# Editing a minibinder against a DUF1579 protein

The target is a DUF1579 domain-containing protein from Rhodobacterales.

Target sequence: MSGSTPEGLEIFVGTWTTTGLIFGRAEDTPTHFTATDTYEMMPGGKVMLHRSEGTRNGTETSSVEVIRDSGDGFECDTYDRDGATSHSCAKLDGHDWHIDGQGMRFRGKFDAGFETLSGQWYRDTDDKPDQLWMQVTLARQEA

Starting binder sequence: GLSAEELTELIEIYEAVLNQHIADLEEHLAKYERLKAAGEGDSEAMRDTKLDIRLDRNAIERFREYIADAKRRLEAVLAAQ

Predicted complex (target, then binder):
């Protein structure tokens, strides 16, 4: 049944080109990064697998994230290329995609057609809480 | 350094993001007032809204700083031509 409006995690399914800015001091030009983000649903529709591969500051980055429906939101577990792990909780409210965990926060919004997701990551620093760390935009690769 | 064209494009990108943050702040301030009027001053929704307002303001401050710097760089490049 093509043409249905996406609901829940299905809106992520597919491959996205990600671009972004990493912020440092105000006098420094932000660092540009790119990535490819791929989401696929496991059979049953309750678990989504998210792979991210890209570059940051000239260094390759990669991670795998498992996103599962937990009733009132989503539980997200991420594993990076060094084996480091993190856990966060996420909520999808209409076009808003919010992630919170481990001293970091993401606030993002899909456009009307669910063709782009734009948002920001924030983190606490020693001096100030909730400092803007990254600006990202994911653009869906052709259908 | 960046060319005048590159700085102009960067400024346009920064201004678009800044304007989105300003719109988000306006939305969150309105939500704050609705929750207050509904007697939800101590609710989880109010705590989340206050956090969103703080995040919006921090982002606005940062993008205003980057825009001001980019405009200063552009002025210098144009003056050197």
């Amino acid at each position: 049944m093509s043409g249905s409006t996406p609901e829940g995690l299905e809106i992520f399914v597919g491959t996205w080109t990600t671009t972004g800015l990493i912020f440092g001091r105000a006098e420094d030009t932000p660092t540009h990064f790119t990535a490819t983000d791929t989401y696929e649903m496991m059979p049953g529709g309750k678990v989504m697998l998210h792979r991210s591969e890209g570059t940051r500051n000239g260094t390759e980055t990669s991670s795998v994230e498992v996103i599962r429906d937990s009733g009132d939101g989503f539980e997200c577990d991420t594993y990076d290329r060094d084996g480091a792990t993190s856990h966060s909780c996420a909520k999808l409210d209409g076009h808003d995609w919010h992630i919170d965990g481990q001293g970091m926060r993401f606030r993002g919004k899909f456009d009307a057609g669910f063709e782009t997701l734009s948002g920001q990551w924030y983190r606490d620093t020693d001096d100030k809480p909730d400092q803007l760390w990254m600006q990202v935009t994911l653009a869906r690769q052709e259908a | 350094g960046l060319s005048a064209e590159e700085l102009t494009e960067l400024i346009e990108i920064y201004e678009a993001v800044l304007n989105q943050h300003i719109a988000d702040l306006e939305e969150h301030l309105a939500k704050y007032e609705r929750l207050k009027a509904a007697g939800e001053g101590d609710s989880e929704a109010m705590r989340d809204t206050k956090l969103d307002i703080r995040l919006d303001r921090n982002a606005i401050e940062r993008f205003r700083e980057y825009i001001a710097d980019a405009k200063r760089r552009l002025e210098a490049v144009l003056a050197a031509q």

Every structure and outcome here is computed, with each verdict resting on a predicted interface and not on a measurement.

## Along the two helices

What do V17I and Q20S do on the binder's first helix, where V17 rests against target Q135 and Q20 has no lasting partner? The variant scores level with the parent sequence, which stays in place. I17 still meets Q135 and S20 stays free, so the contacts hardly change.

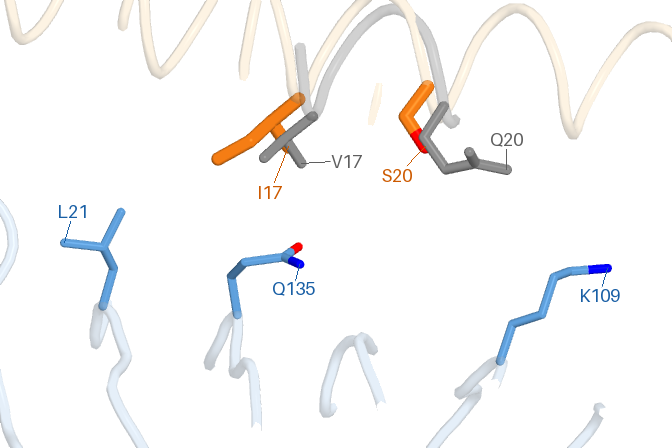
V17I and Q20S, with old side chains in gray, new ones in orange, and target L21, K109 and Q135 in blue. Throughout, dashed lines are the polar contacts of just the one model drawn; some don't hold up in repeat predictions, and the text doesn't count them.

On the second helix, L51 lies against target R105, while Y66 touches target F23, A26 and P30 and hydrogen-bonds to the G24 backbone. How do L51K and Y66L fare? The pair is predicted to be harmless, but is not kept. K51 still leans on R105, despite bringing positive charge near target R105 and R107. L66 retains only F23 and P30, suggesting that the tyrosine's hydrogen bond is dispensable.

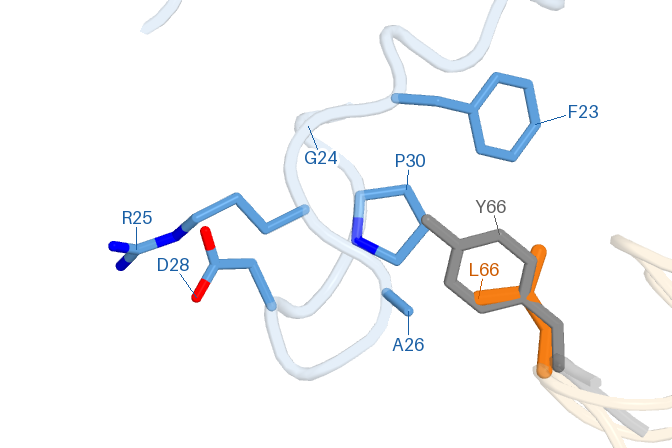
Y66L beside target F23, G24, A26 and P30.

What about V17L, next to target Q135, together with L55Y, where leucine sits against target Y122 and D130? Predicted affinity is about the same, and the parent sequence stands. L17 keeps its contact, and binder H21 gains a hydrogen bond to Q135. Y55 touches target R107, Y122 and D130 and hydrogen-bonds to R105 and D130. A ring apparently fits here, although the added bonds bring no net gain.

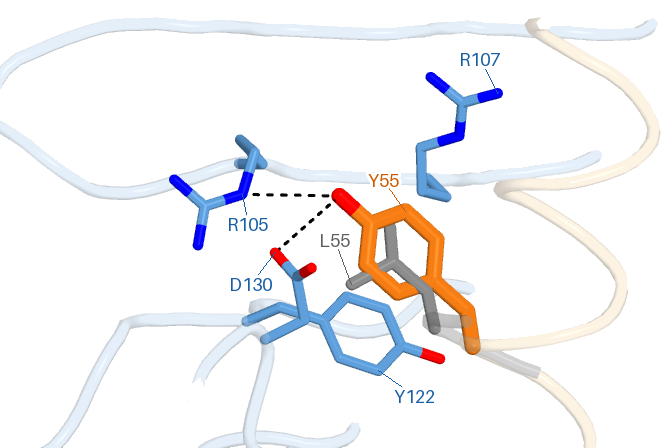
L55Y among target R105, R107, Y122 and D130.

What happens when L55N and Y66I alter both the contact with target Y122 and D130 and the one around target F23? This variant scores far below the parent sequence and has no reliable bound arrangement. Polar asparagine may replace leucine's packing poorly, or branched isoleucine may sit badly at 66, but the two effects cannot be separated.

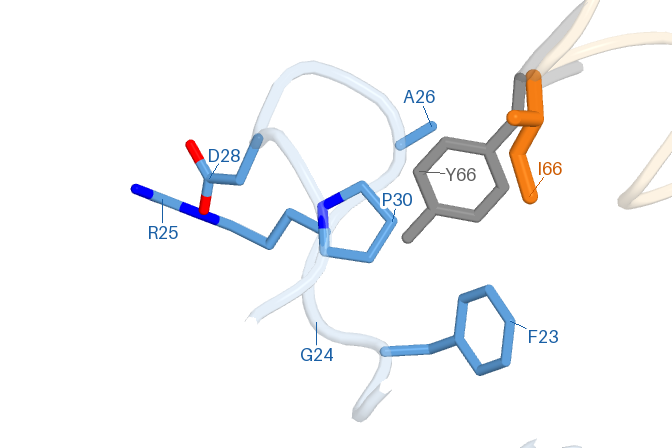
Y66I laid onto the parent sequence's pose, near target F23, A26 and P30.

Does I13R matter, at a first-helix position with no consistent target contact? It is computed to be neutral and is not retained. The arginine finds no partner either, which probably explains the result.

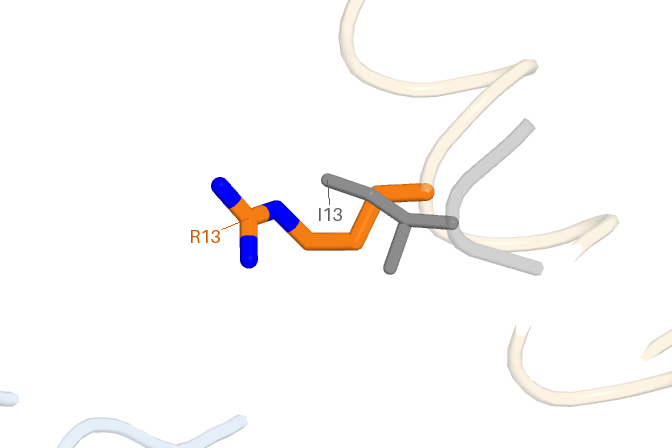
I13R, with no target residue close enough to draw.

## The second helix and its surroundings

Binder E44 has no stable target contact, whereas F63 nestles against target F23 and L132. What comes of E44K with F63W? They score about even with the parent sequence, which is kept. K44 remains unengaged, and W63 adds target L21 to the existing partners. This hydrophobic patch seems to accept a larger ring without clearly rewarding it.

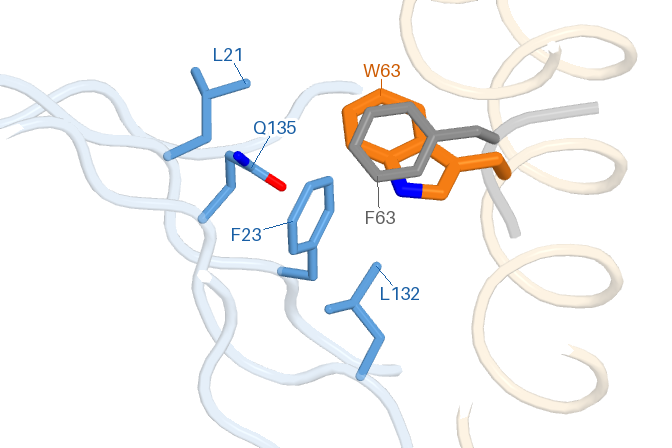
F63W with target L21, F23, L132 and Q135.

What does L55K do alone, replacing the leucine against target Y122 and D130? Predicted affinity is far lower, and the binder cannot be placed with confidence. Lysine would bring positive charge near target R105 and R107 while giving up leucine's compact hydrophobic surface, and either could account for the loss.

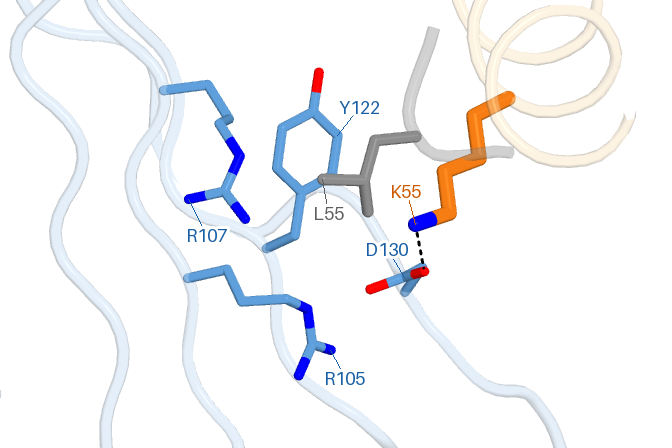
L55K near target R105, R107, Y122 and D130.

Y66F removes the hydroxyl from the ring beside target F23, G24, A26 and P30, while D69H replaces an aspartate with no regular partner. How does the pair compare? It scores above the parent sequence, and both edits are carried forward. F66 keeps F23 and A26 but loses G24 and P30, and binder Y14 also loses its packing against P30. H69 now meets target A26 and E27. Extending the contact along this loop while removing a negative charge near E27 may help, though neither edit is tested alone.

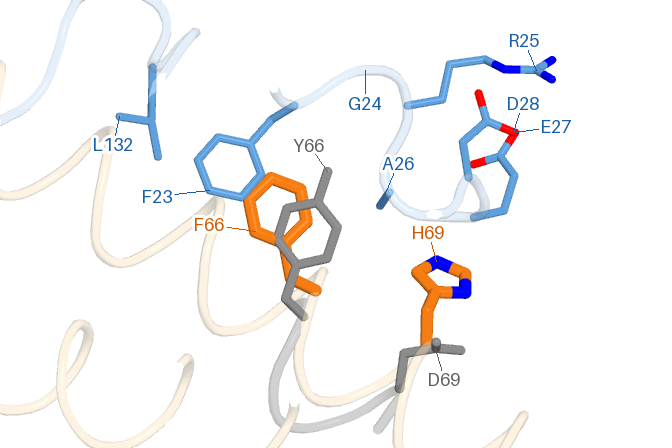
Y66F and D69H alongside target F23, A26, E27 and L132.

What is the effect of D24N, D56E and R72K, at three positions that make no steady contact with the target? Together they are computed to be favorable, and all join the parent sequence. The new side chains remain unengaged, while binder L55 gains target R105 and V17 lets go of target Q135. These contacts do not clearly explain the gain.

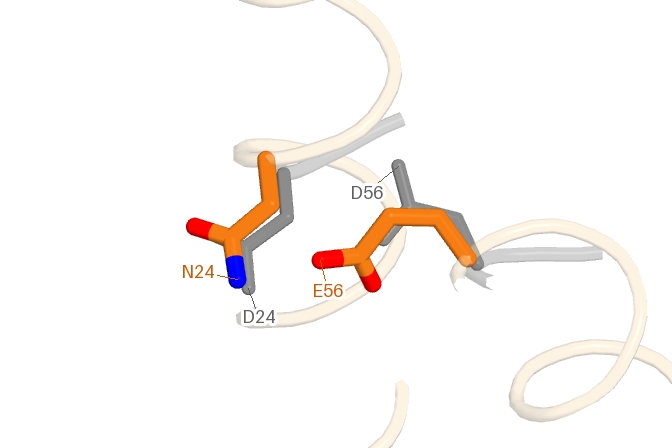
D24N and D56E, with no target residue within drawing range.

## Around the salt bridges

Binder R54 forms a salt bridge with target D130, close to the like-charged R105, and L55 now touches target R105, R107, Y122 and D130. Where do R54A and L55I lead? The variant scores far below the parent sequence, with no dependable pose. The lost salt bridge could be responsible, as could isoleucine's branching close to the backbone, which changes its fit and suits a helix less well.

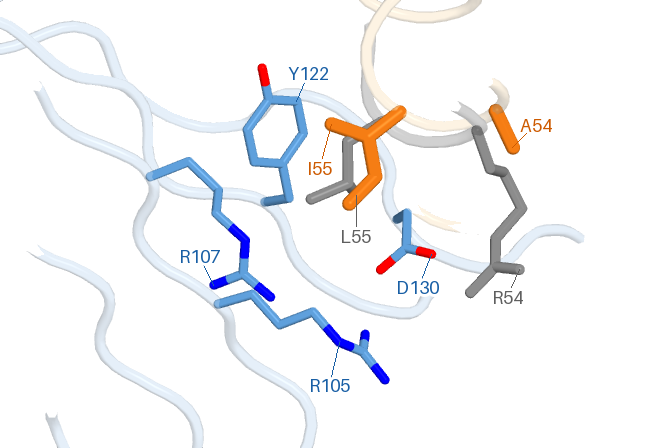
R54A and L55I facing target R105, R107, Y122 and D130.

Binder D52 pairs with target R107, while D48 grazes target K91 and E65 grazes target A26. What if all three become aromatic through D48W, D52Y and E65W? The combination is predicted to be very harmful, and its placement is uncertain. Breaking the D52 salt bridge is a plausible cause, although three bulky rings might also crowd the interface.

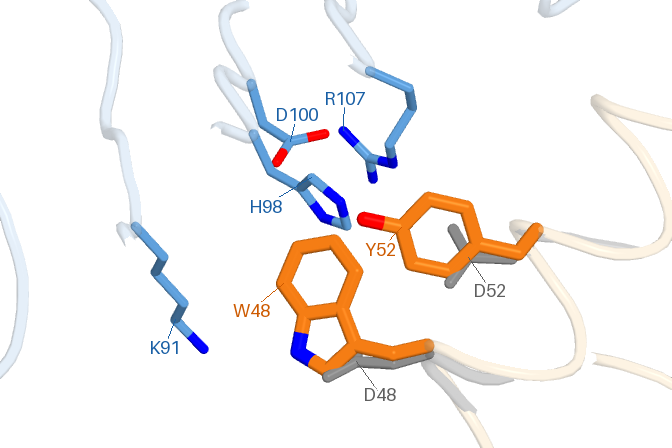
D52Y and D48W laid onto the parent sequence's pose, near target K91, H98 and R107.

## The patches around target F23 and Y122

How does Y14L affect the first helix, where the tyrosine only brushes target L21, F23 and P30? Predicted affinity is lower, so Y14 stays. L14 settles against F23, binder V17 regains target Q135, and F66 adds target R25 and P30. However, a salt bridge that the current parent sequence makes between binder E44 and target K91 disappears. With contacts both gained and lost, the cause is unclear.

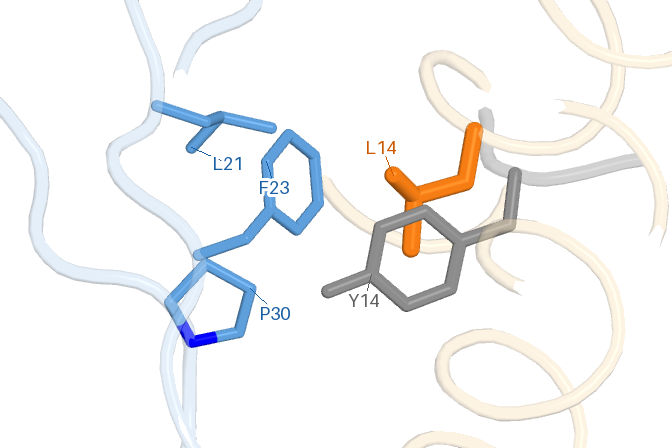
Y14L beside target L21, F23 and P30.

Binder L51 leans on target R105, R62 touches target L132 and hydrogen-bonds to the G24 backbone, and F66 covers target F23 and A26. What follows from L51N, R62M and F66L? They are computed to be strongly unfavorable, leaving no trustworthy pose. Methionine cannot reproduce arginine's hydrogen bond, and leucine at 66 is tolerated in an earlier variant. That points tentatively toward R62M or L51N.

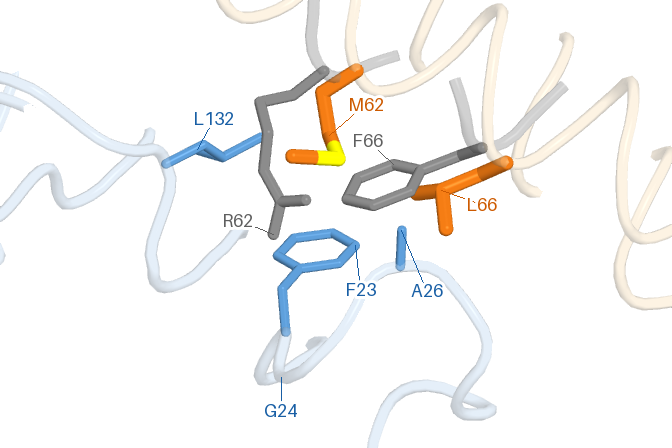
R62M and F66L near target F23, G24, A26 and L132.

What does L55K, at the contact with target Y122 and its neighbors, do alongside H69I, at the contact with target A26 and E27? The variant scores far below the parent sequence and lacks a convincing bound structure. Given its earlier effect alone, L55K is probably enough to explain this, so little can be said about H69I.

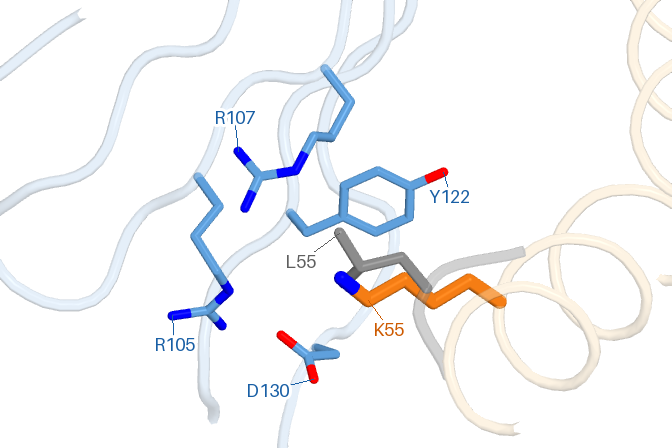
L55K amid target R105, R107, Y122 and D130.

How about L51F, L55A and H69E, which change residues touching target R105, the Y122 patch, and A26 and E27, respectively? Predicted affinity is much lower, and no clear pose emerges. Alanine may leave leucine's space unfilled, and glutamate may repel target E27. The phenylalanine's contribution is unknown.

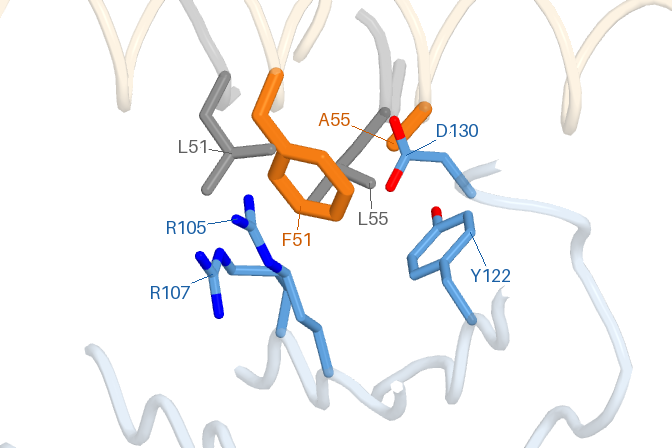
L51F and L55A opposite target R105, R107, Y122 and D130.

And what of L51S, L55I and F66W, at the contacts with target R105, the Y122 patch, and F23 and A26? This set is predicted to be highly harmful, with the binding geometry unresolved. Both variants containing L55I fare badly, hinting that shape matters at 55 as well as hydrophobicity. Still, the small serine or large tryptophan could also be responsible.

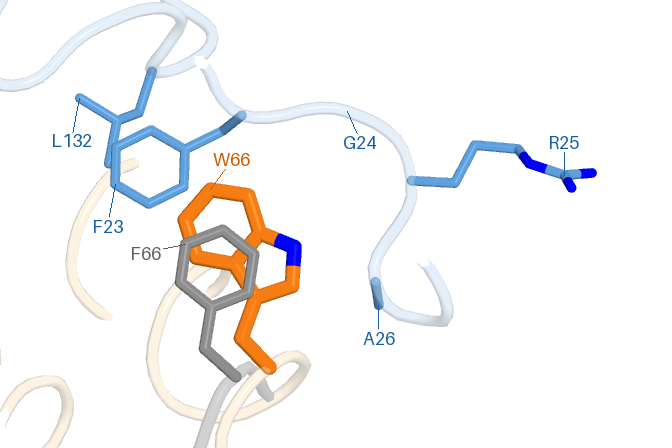
F66W next to target F23, A26 and L132.

## The first helix opposite target Q120

What does H21V do, replacing a binder histidine that rests on target Q120? It scores far above the parent sequence and is adopted. V21 only skims Q120, but elsewhere binder L2, L10 and V17 pick up target T29, P30 and Q135, respectively. Binder R54 no longer sits close to the like-charged target R105, and the salt bridge from binder E44 to target K91 is lost. The smaller side chain may let the first helix settle more closely along the target.

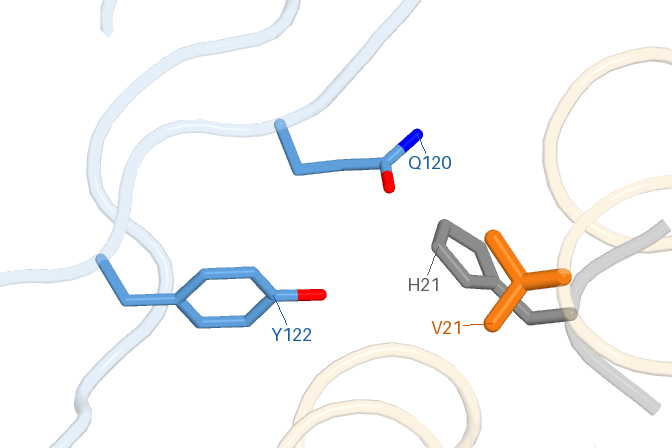
H21V with target Q120 and Y122.

## The whole interface

The best design carries H21V, D24N, D56E, Y66F, D69H and R72K. It scores far above the starting binder, and its interface is predicted with confidence.

Final binder sequence: GLSAEELTELIEIYEAVLNQVIANLEEHLAKYERLKAAGEGDSEAMRDTKLDIRLERNAIERFREFIAHAKKRLEAVLAAQ

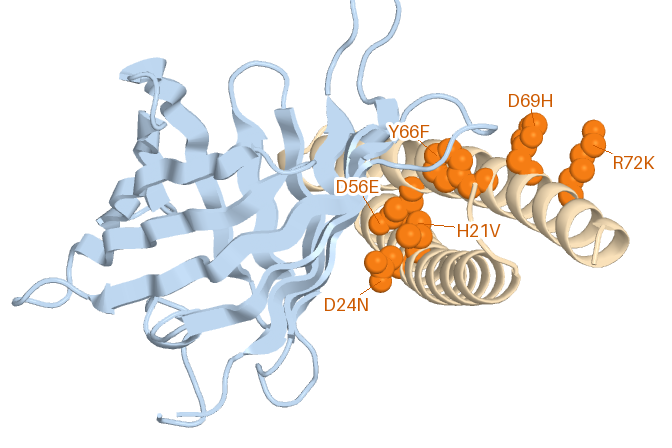
The final complex, with the target in pale blue, the binder in pale orange, and side chains that differ from the start as orange spheres.

The predictions favor an interface carried mainly by the binder's second helix. Leucine at 55 fits among target R105, R107, Y122 and D130, and tyrosine also appears acceptable. Beside it, L51 lies on target R105, while acidic D52 and basic R54 complement target R107 and D130. Binder N58, R62 and R73 supply hydrogen bonds.

Around target F23, the predictions favor hydrophobic side chains at binder positions 63 and 66, with phenylalanine at both in the best design and H69 reaching target A26 and E27. On the first helix, they prefer tyrosine to leucine at 14, and strongly prefer valine to histidine at 21.

The clearest thing to avoid is lysine at 55. Asparagine, alanine and isoleucine there are also suspect, as is replacing D52, R54 or R62, although that evidence comes only from combined edits.